# Mutations in a nanobody directed at ribonuclease P protein

The target was the ribonuclease P protein component from Chloroflexota.

Target sequence: MHRDLRLRKNSDFQRVRQAGKSVANQLLVLVHAANAEGQSRFGFAVGKKLGGAVERNKIKRRLREQVRLHLRANRLRGGVDVIIIARPGARGTDHNALTRALDDLIRRAGLWQGEKG

Starting nanobody, numbered sequentially along the chain: DVQLVESGGGLVQAGGSLRLSCAASGFTFSKNNMYWGRQAPGKGREWVSGIFLYGGATAYASSVKGRFTISRDNAKNTLYLQMNNLKPEDTALYYCVKDKPVINLNNPDSDDNFYWGQGTQVTVSS

The predicted pose of the binder on its target:
Amino acid sequence: MHRDLRLRKNSDFQRVRQAGKSVANQLLVLVHAANAEGQSRFGFAVGKKLGGAVERNKIKRRLREQVRLHLRANRLRGGVDVIIIARPGARGTDHNALTRALDDLIRRAGLWQGEKG
Amino acid sequence: DVQLVESGGGLVQAGGSLRLSCAASGFTFSKNNMYWGRQAPGKGREWVSGIFLYGGATAYASSVKGRFTISRDNAKNTLYLQMNNLKPEDTALYYCVKDKPVINLNNPDSDDNFYWGQGTQVTVSS
């Protein structure tokens, strides 16, 4: 994912967690807050209960790749900072299940741009 | 009040089938994602399957994909799980699950972020 579209600073993560709105399903939590940047930025978190570092990084890569595909297709609105948090249910999940869970939260958070549900 | 009442569990031999039902009340069933979760003896609760409102998309844990089918009947406010080719490792208490509107972001893994039914026991003998 392009570095300009990554939410990287701990202070930004804390701001979004404290001030943002959240939606969740059994696999993921999505927290979002408006930003002043114009472009949306995306951060990813995976709890330590989900597994070891290798397992957690695999889940992060899968989530990042799905967000990257949506961004390349111009499907996501701008002006929002987003944190996507993987829950333990994401471990060992069917490879399409994580994608469907993410798309559910994007829709419930109102983050689609190019397609009105 | 949200109520989720599971039924259809029982004892079955490996290779057999069961169909679980969940009677739901206290919310607009047709406007909500619905899920099945389970808890095996000595383990934490785990996600099994979900049916998402938008697009009617279904999703499955890798361990059950191809064997379990989630469905819903919005006219009857009922969620179903058809379980085929059951294995001893499917032995668990099975729960009907619904999202809460707000979650505790300091503990996103907590079961308290969702409504859970009382569960129905499925026991698969070898």

All structures and binding outcomes described here were computational predictions, and none was measured.

## Leucine in place of Tyr35

With leucine in place of Tyr35 in CDR1, the variant ranked far lower than the starting design, which served as the initial template. The tyrosine had rested against the target's Asn25 and Gln26. No reliable binding arrangement was predicted for the variant, perhaps because a branched aliphatic side chain substitutes poorly for a polar aromatic ring beside these amides.

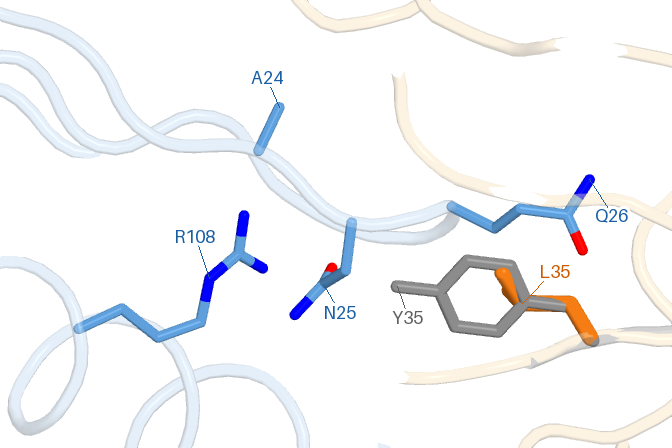
Leucine in place of Tyr35, overlaid on the template's pose near target Asn25 and Gln26, with the old side chain gray, the new one orange and target residues blue. In every panel, a dashed line is a polar contact in that particular model; the text goes by what most predictions agree on, which may be fewer bonds.

## Aspartate in place of Tyr54 and leucine in place of Ile103

Aspartate in place of Tyr54 in CDR2, combined with leucine in place of Ile103 in CDR3, was greatly inferior by the score. Tyr54 had lain against target Arg107 and Arg108, and Ile103 against target Ala24. Although aspartate might complement the arginines' charge, the variant could not be placed with confidence, and neither mutation could be blamed individually.

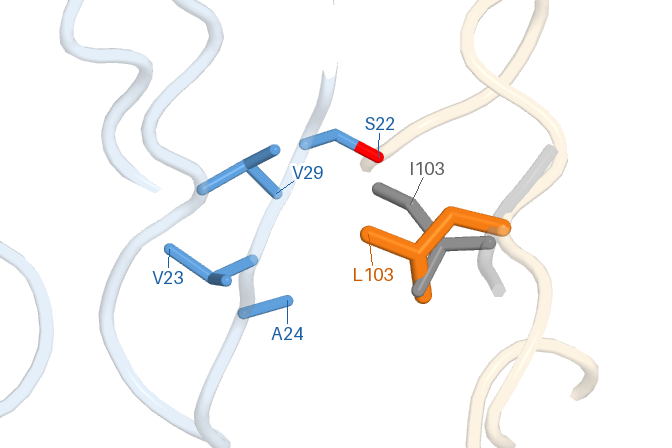
Leucine in place of Ile103, shown with target Ser22, Val23, Ala24 and Val29.

## Asparagine in place of Asp99

Asparagine in place of Asp99 in CDR3 ranked much lower than the template. The aspartate had formed a salt bridge with target Arg108. Asparagine has a similar shape but no charge, suggesting that the carboxylate mattered, although the variant's complex was too uncertain to show new contacts.

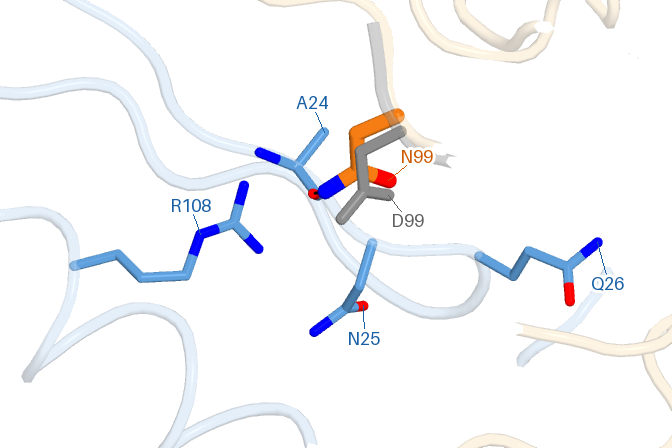
Asparagine in place of Asp99, with target Asn25, Gln26 and Arg108.

## Tryptophan in place of Tyr54 and aspartate in place of Pro108

A variant carrying tryptophan in place of Tyr54 and aspartate in place of Pro108 was far inferior by the score. In the template, Tyr54 met target Arg107 and Arg108, while the backbone of Pro108 in CDR3 hydrogen-bonded to target Arg87. The larger ring may have fitted poorly, or losing proline may have loosened the loop, but no dependable structure emerged to distinguish these explanations.

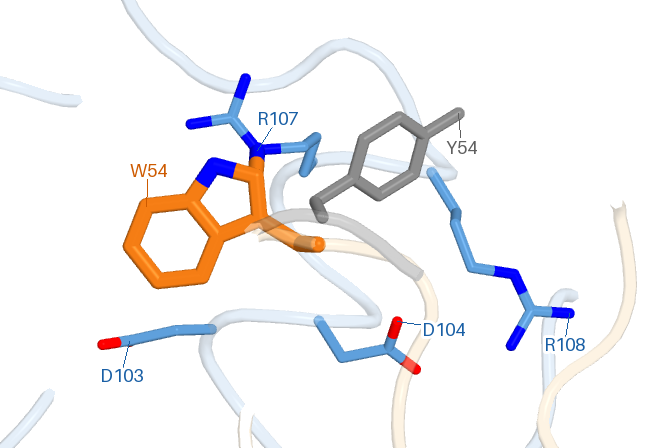
Tryptophan in place of Tyr54, near target Asp103, Asp104, Arg107 and Arg108.

## Valine in place of Asp99

Putting valine in place of Asp99 gave a much lower rank than the template. The variant's position on the target was unresolved. Valine, like asparagine, cannot form a salt bridge with target Arg108, so both results were consistent with a preference for negative charge in this template.

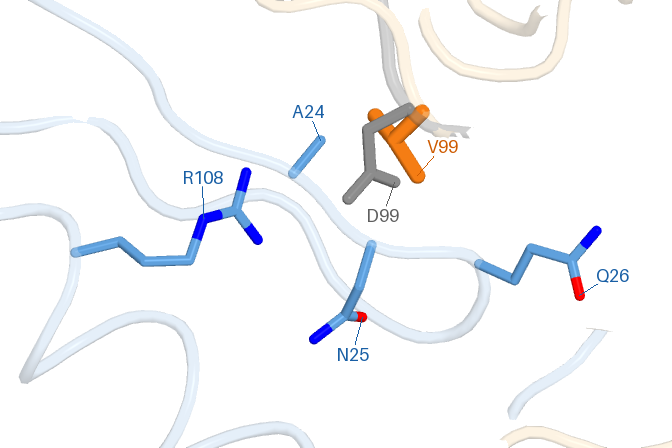
Valine in place of Asp99, with target Ala24, Asn25, Gln26 and Arg108.

## Arginine in place of Gly55

Arginine in place of Gly55 in CDR2 ranked higher, and this variant became the template. Glycine had made no consistent target contact, and arginine only grazed target Glu115. The neighboring Tyr54, however, gained packing against target Asp103 and Asp104. The benefit may have come from this adjustment of the loop, possibly helped by attraction between the arginine and the glutamate.

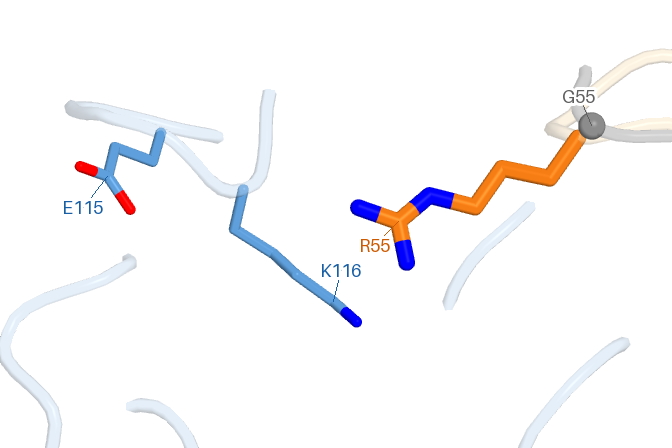
Arginine in place of Gly55, shown with target Glu115 and Lys116.

## Leucine in place of Tyr35 on the Arg55 template

On the new template, leucine in place of Tyr35 was greatly inferior by the score. The mutation removed the ring that met target Asn25 and Gln26, and again no trustworthy complex was predicted. Arg55 evidently did not compensate.

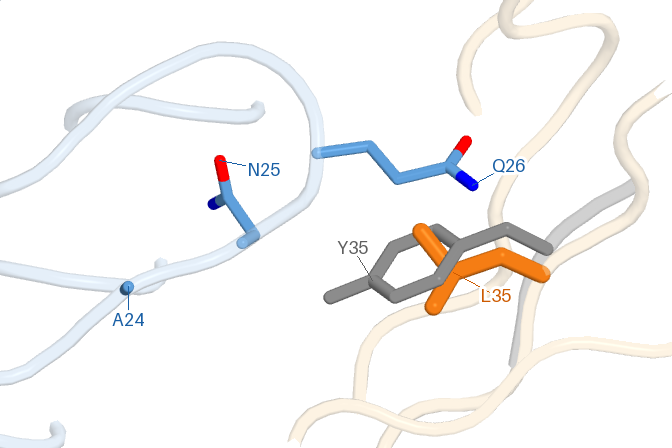
Leucine in place of Tyr35, near target Ala24, Asn25 and Gln26.

## Alanine in place of Tyr35 and glutamate in place of Asn106

Together, alanine in place of Tyr35 and glutamate in place of Asn106 in CDR3 ranked far lower than the template. Alanine retained contact with target Gln26 but no longer reached Asn25, against which the binder's Asp99 now settled. Position 106 had no persistent target contact before or after. Loss of the ring was the more visible explanation, but an effect of the added charge could not be excluded.

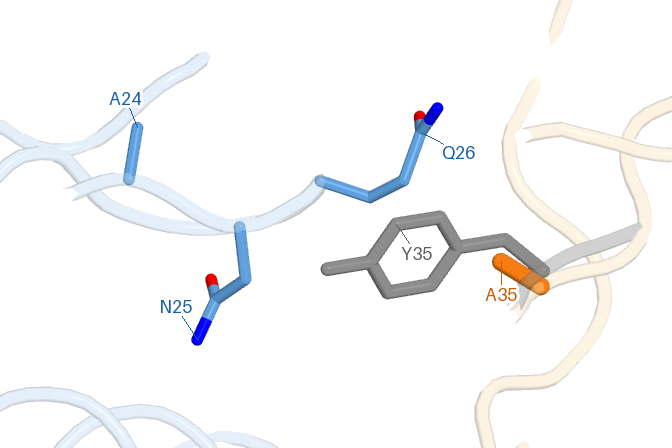
Alanine in place of Tyr35, with target Ala24, Asn25 and Gln26.

## Valine in place of Phe114

Valine in place of Phe114 in CDR3 was superior by the score and was carried forward with Arg55. Phenylalanine had packed against target Asn25, Gln26 and Arg87, whereas valine only brushed the latter two. Elsewhere, framework Tyr60 gained a backbone-to-backbone hydrogen bond with target Asp94, framework Ser62 bonded to the backbone of target Thr93, and the binder's Asp99 met target Asn25. Removing the bulky ring may have let the nanobody sit better against the target loop containing Thr93 and Asp94.

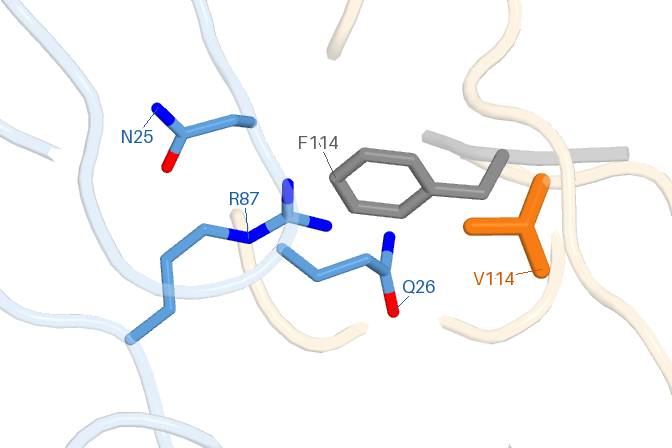
Valine in place of Phe114, beside target Asn25, Gln26 and Arg87.

## Tyrosine in place of Phe52 and proline in place of Leu53

The CDR2 variant with tyrosine in place of Phe52 and proline in place of Leu53 ranked much lower than the template. Phe52 had nestled among target Asn25, Arg100, Ala101 and Asp104, but tyrosine kept only Asp104, and proline lost leucine's faint contact with that residue. The binder's Tyr54 also parted from target Asp103 and Asp104, and its Trp47 from target Gly89. Either the added hydroxyl or proline's backbone constraint could have displaced the loop.

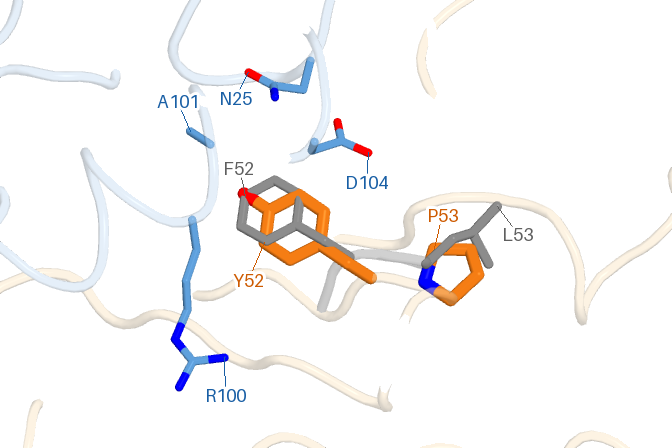
Tyrosine in place of Phe52 and proline in place of Leu53, with target Asn25, Arg100, Ala101 and Asp104.

## Alanine in place of Tyr35

Introduced alone, alanine in place of Tyr35 was inferior to the template by the score. Here the tyrosine had both packed against target Asn25 and Gln26 and hydrogen-bonded to the Gln26 backbone. Alanine preserved only the Gln26 packing, and the binder's Ile103 lost contact with target Val29. Neither alanine nor leucine offers a ring or a hydroxyl, which may explain why both were disfavored.

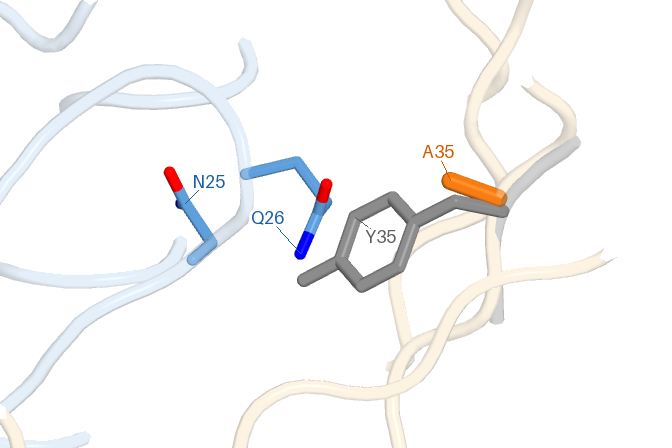
Alanine in place of Tyr35, beside target Asn25 and Gln26.

## Glutamine in place of Gly50

With glutamine in place of Gly50 in CDR2, the variant ranked far lower than the template. Unlike glycine, glutamine engaged the target, lying against Asn25 and hydrogen-bonding to the Gln26 backbone. The binder's Trp47 also gained a bond to the backbone of target Gly89, and its Leu105 reached target Arg17.

However, Tyr35 lost its own bond to the Gln26 backbone, and the binder's Tyr60 and Ser62 lost their backbone-to-backbone bonds with target Asp94 and Gly92, respectively. The new side chain appeared to make its contacts at the expense of more valuable ones.

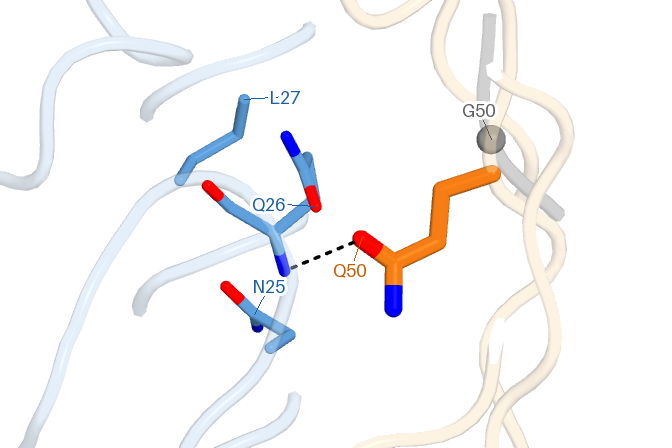
Glutamine in place of Gly50, near target Asn25, Gln26 and Leu27.

## Asparagine in place of Asp112 and isoleucine in place of Val114

Asparagine in place of Asp112, paired with isoleucine in place of Val114, ranked higher, and both CDR3 mutations entered the template. Neither residue at position 112 contacted the target consistently, and isoleucine lightly touched target Gln26 without reaching Arg87. The binder also lost packing of Trp47 with target Gln26 and of Ile103 with target Ala24, along with a salt bridge between Asp99 and target Arg87. These contacts did not explain the improvement, and neither mutation was tested alone.

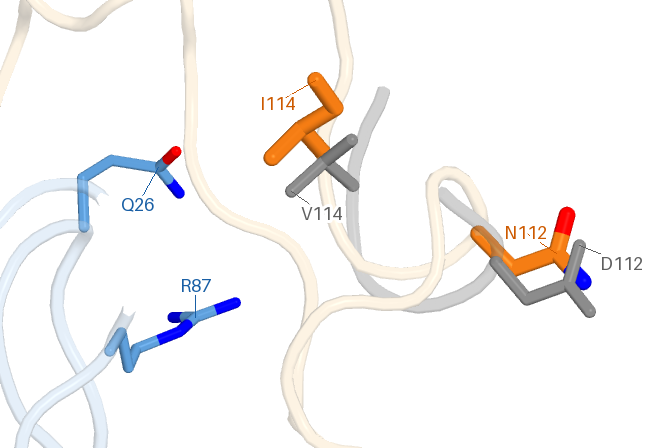
Isoleucine in place of Val114 and asparagine in place of Asp112, with target Gln26 and Arg87.

## Tyrosine in place of Phe52

By itself, tyrosine in place of Phe52 was far inferior to the template by the score. Phenylalanine had occupied the site formed by target Asn25, Arg100, Ala101 and Asp104, whereas the variant had no reliably predicted placement. An added hydroxyl thus sufficed for a large loss without Pro53, possibly because the site lacked room or a hydrogen-bonding partner for it.

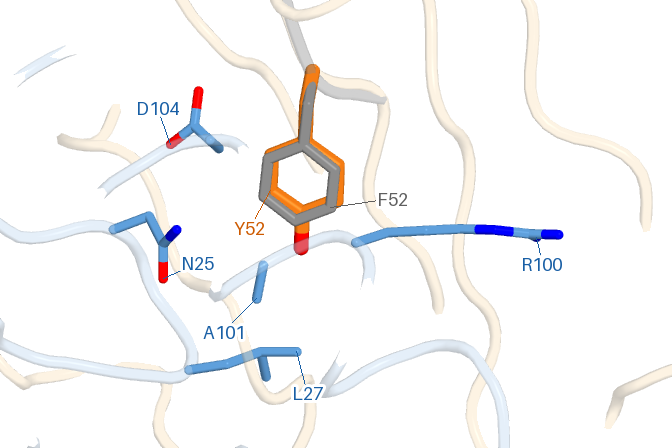
Tyrosine in place of Phe52, overlaid on the template's pose among target Asn25, Leu27, Arg100, Ala101 and Asp104.

## Isoleucine in place of Phe52

Isoleucine in place of Phe52 ranked much lower than the template. The prediction was too uncertain to show whether any of the ring's contacts survived. Hydrophobicity alone seemed insufficient, and together with the tyrosine result this suggested a preference for a flat, nonpolar ring.

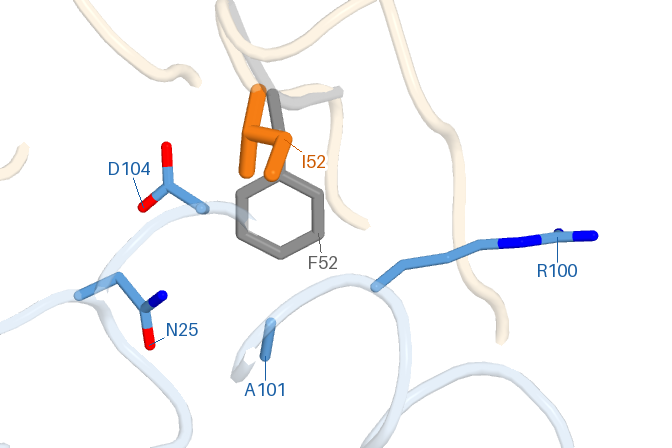
Isoleucine in place of Phe52, overlaid on the template's pose with target Asn25, Arg100, Ala101 and Asp104.

## Isoleucine in place of Tyr54

The variant with isoleucine in place of Tyr54 was greatly inferior by the score. In the template, tyrosine lay against target Asp103, Asp104, Arg107 and Trp112 and hydrogen-bonded to Trp112. Isoleucine retained only the Asp104 contact.

The binder's Phe52 also separated from target Arg100, and its Tyr60 and Ser62 lost bonds to the backbones of target Asp94 and Thr93. Restored contacts of Trp47, Asp99 and Ile103 with target Gln26, Arg87 and Ala24, respectively, did not compensate. Tyrosine's reach and hydroxyl probably suited this largely charged surface better.

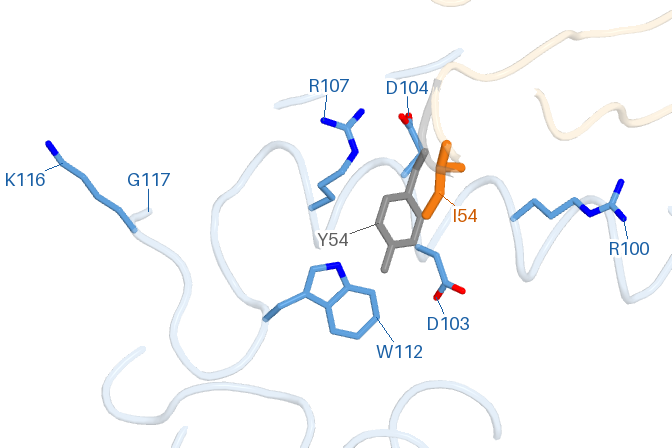
Isoleucine in place of Tyr54, with target Arg100, Asp103, Asp104, Arg107 and Trp112.

## The resulting design and the target's preferences

The best design carried arginine in place of Gly55, asparagine in place of Asp112 and isoleucine in place of Phe114. It ranked far higher than the starting nanobody, and its interface was predicted with confidence.

Final sequence: DVQLVESGGGLVQAGGSLRLSCAASGFTFSKNNMYWGRQAPGKGREWVSGIFLYRGATAYASSVKGRFTISRDNAKNTLYLQMNNLKPEDTALYYCVKDKPVINLNNPDSDNNIYWGQGTQVTVSS

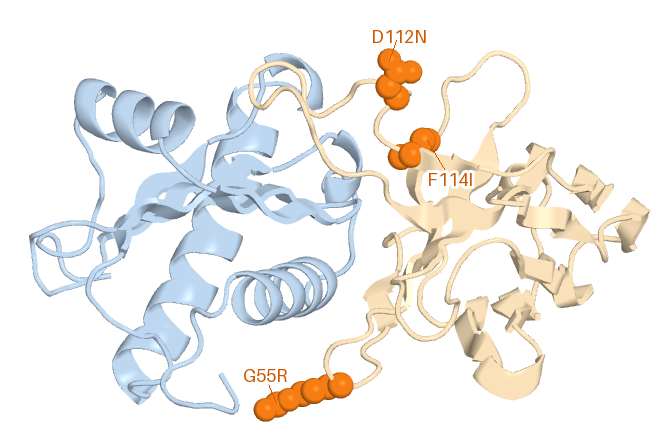
The final complex, with the target pale blue, the binder pale orange and the side chains that differ from the start as orange spheres.

The predictions favored a binder that kept its CDR1 and CDR2 aromatic contacts: tyrosine at 35 to bond with the backbone of target Gln26, phenylalanine at 52 between target Asn25 and the helix bearing Arg100, Ala101 and Asp104, and tyrosine at 54 against that helix and target Trp112. Aspartate was preferred at 99 in the starting design, although in the final complex it engaged target Asn25 and Gln26 rather than Arg108. Framework Trp47, Tyr60, Ser62 and Lys65, which were never mutated, held the target's Gly89 to Asp94 segment through packing, backbone hydrogen bonds and a salt bridge.

The predictions also favored arginine at binder position 55 and a branched aliphatic residue over phenylalanine at 114, with isoleucine supported only alongside Asn112. They argued against aliphatic replacements at 35, 52 or 54, a hydroxyl on the ring at 52, asparagine or valine at 99, and glutamine in the space left by Gly50.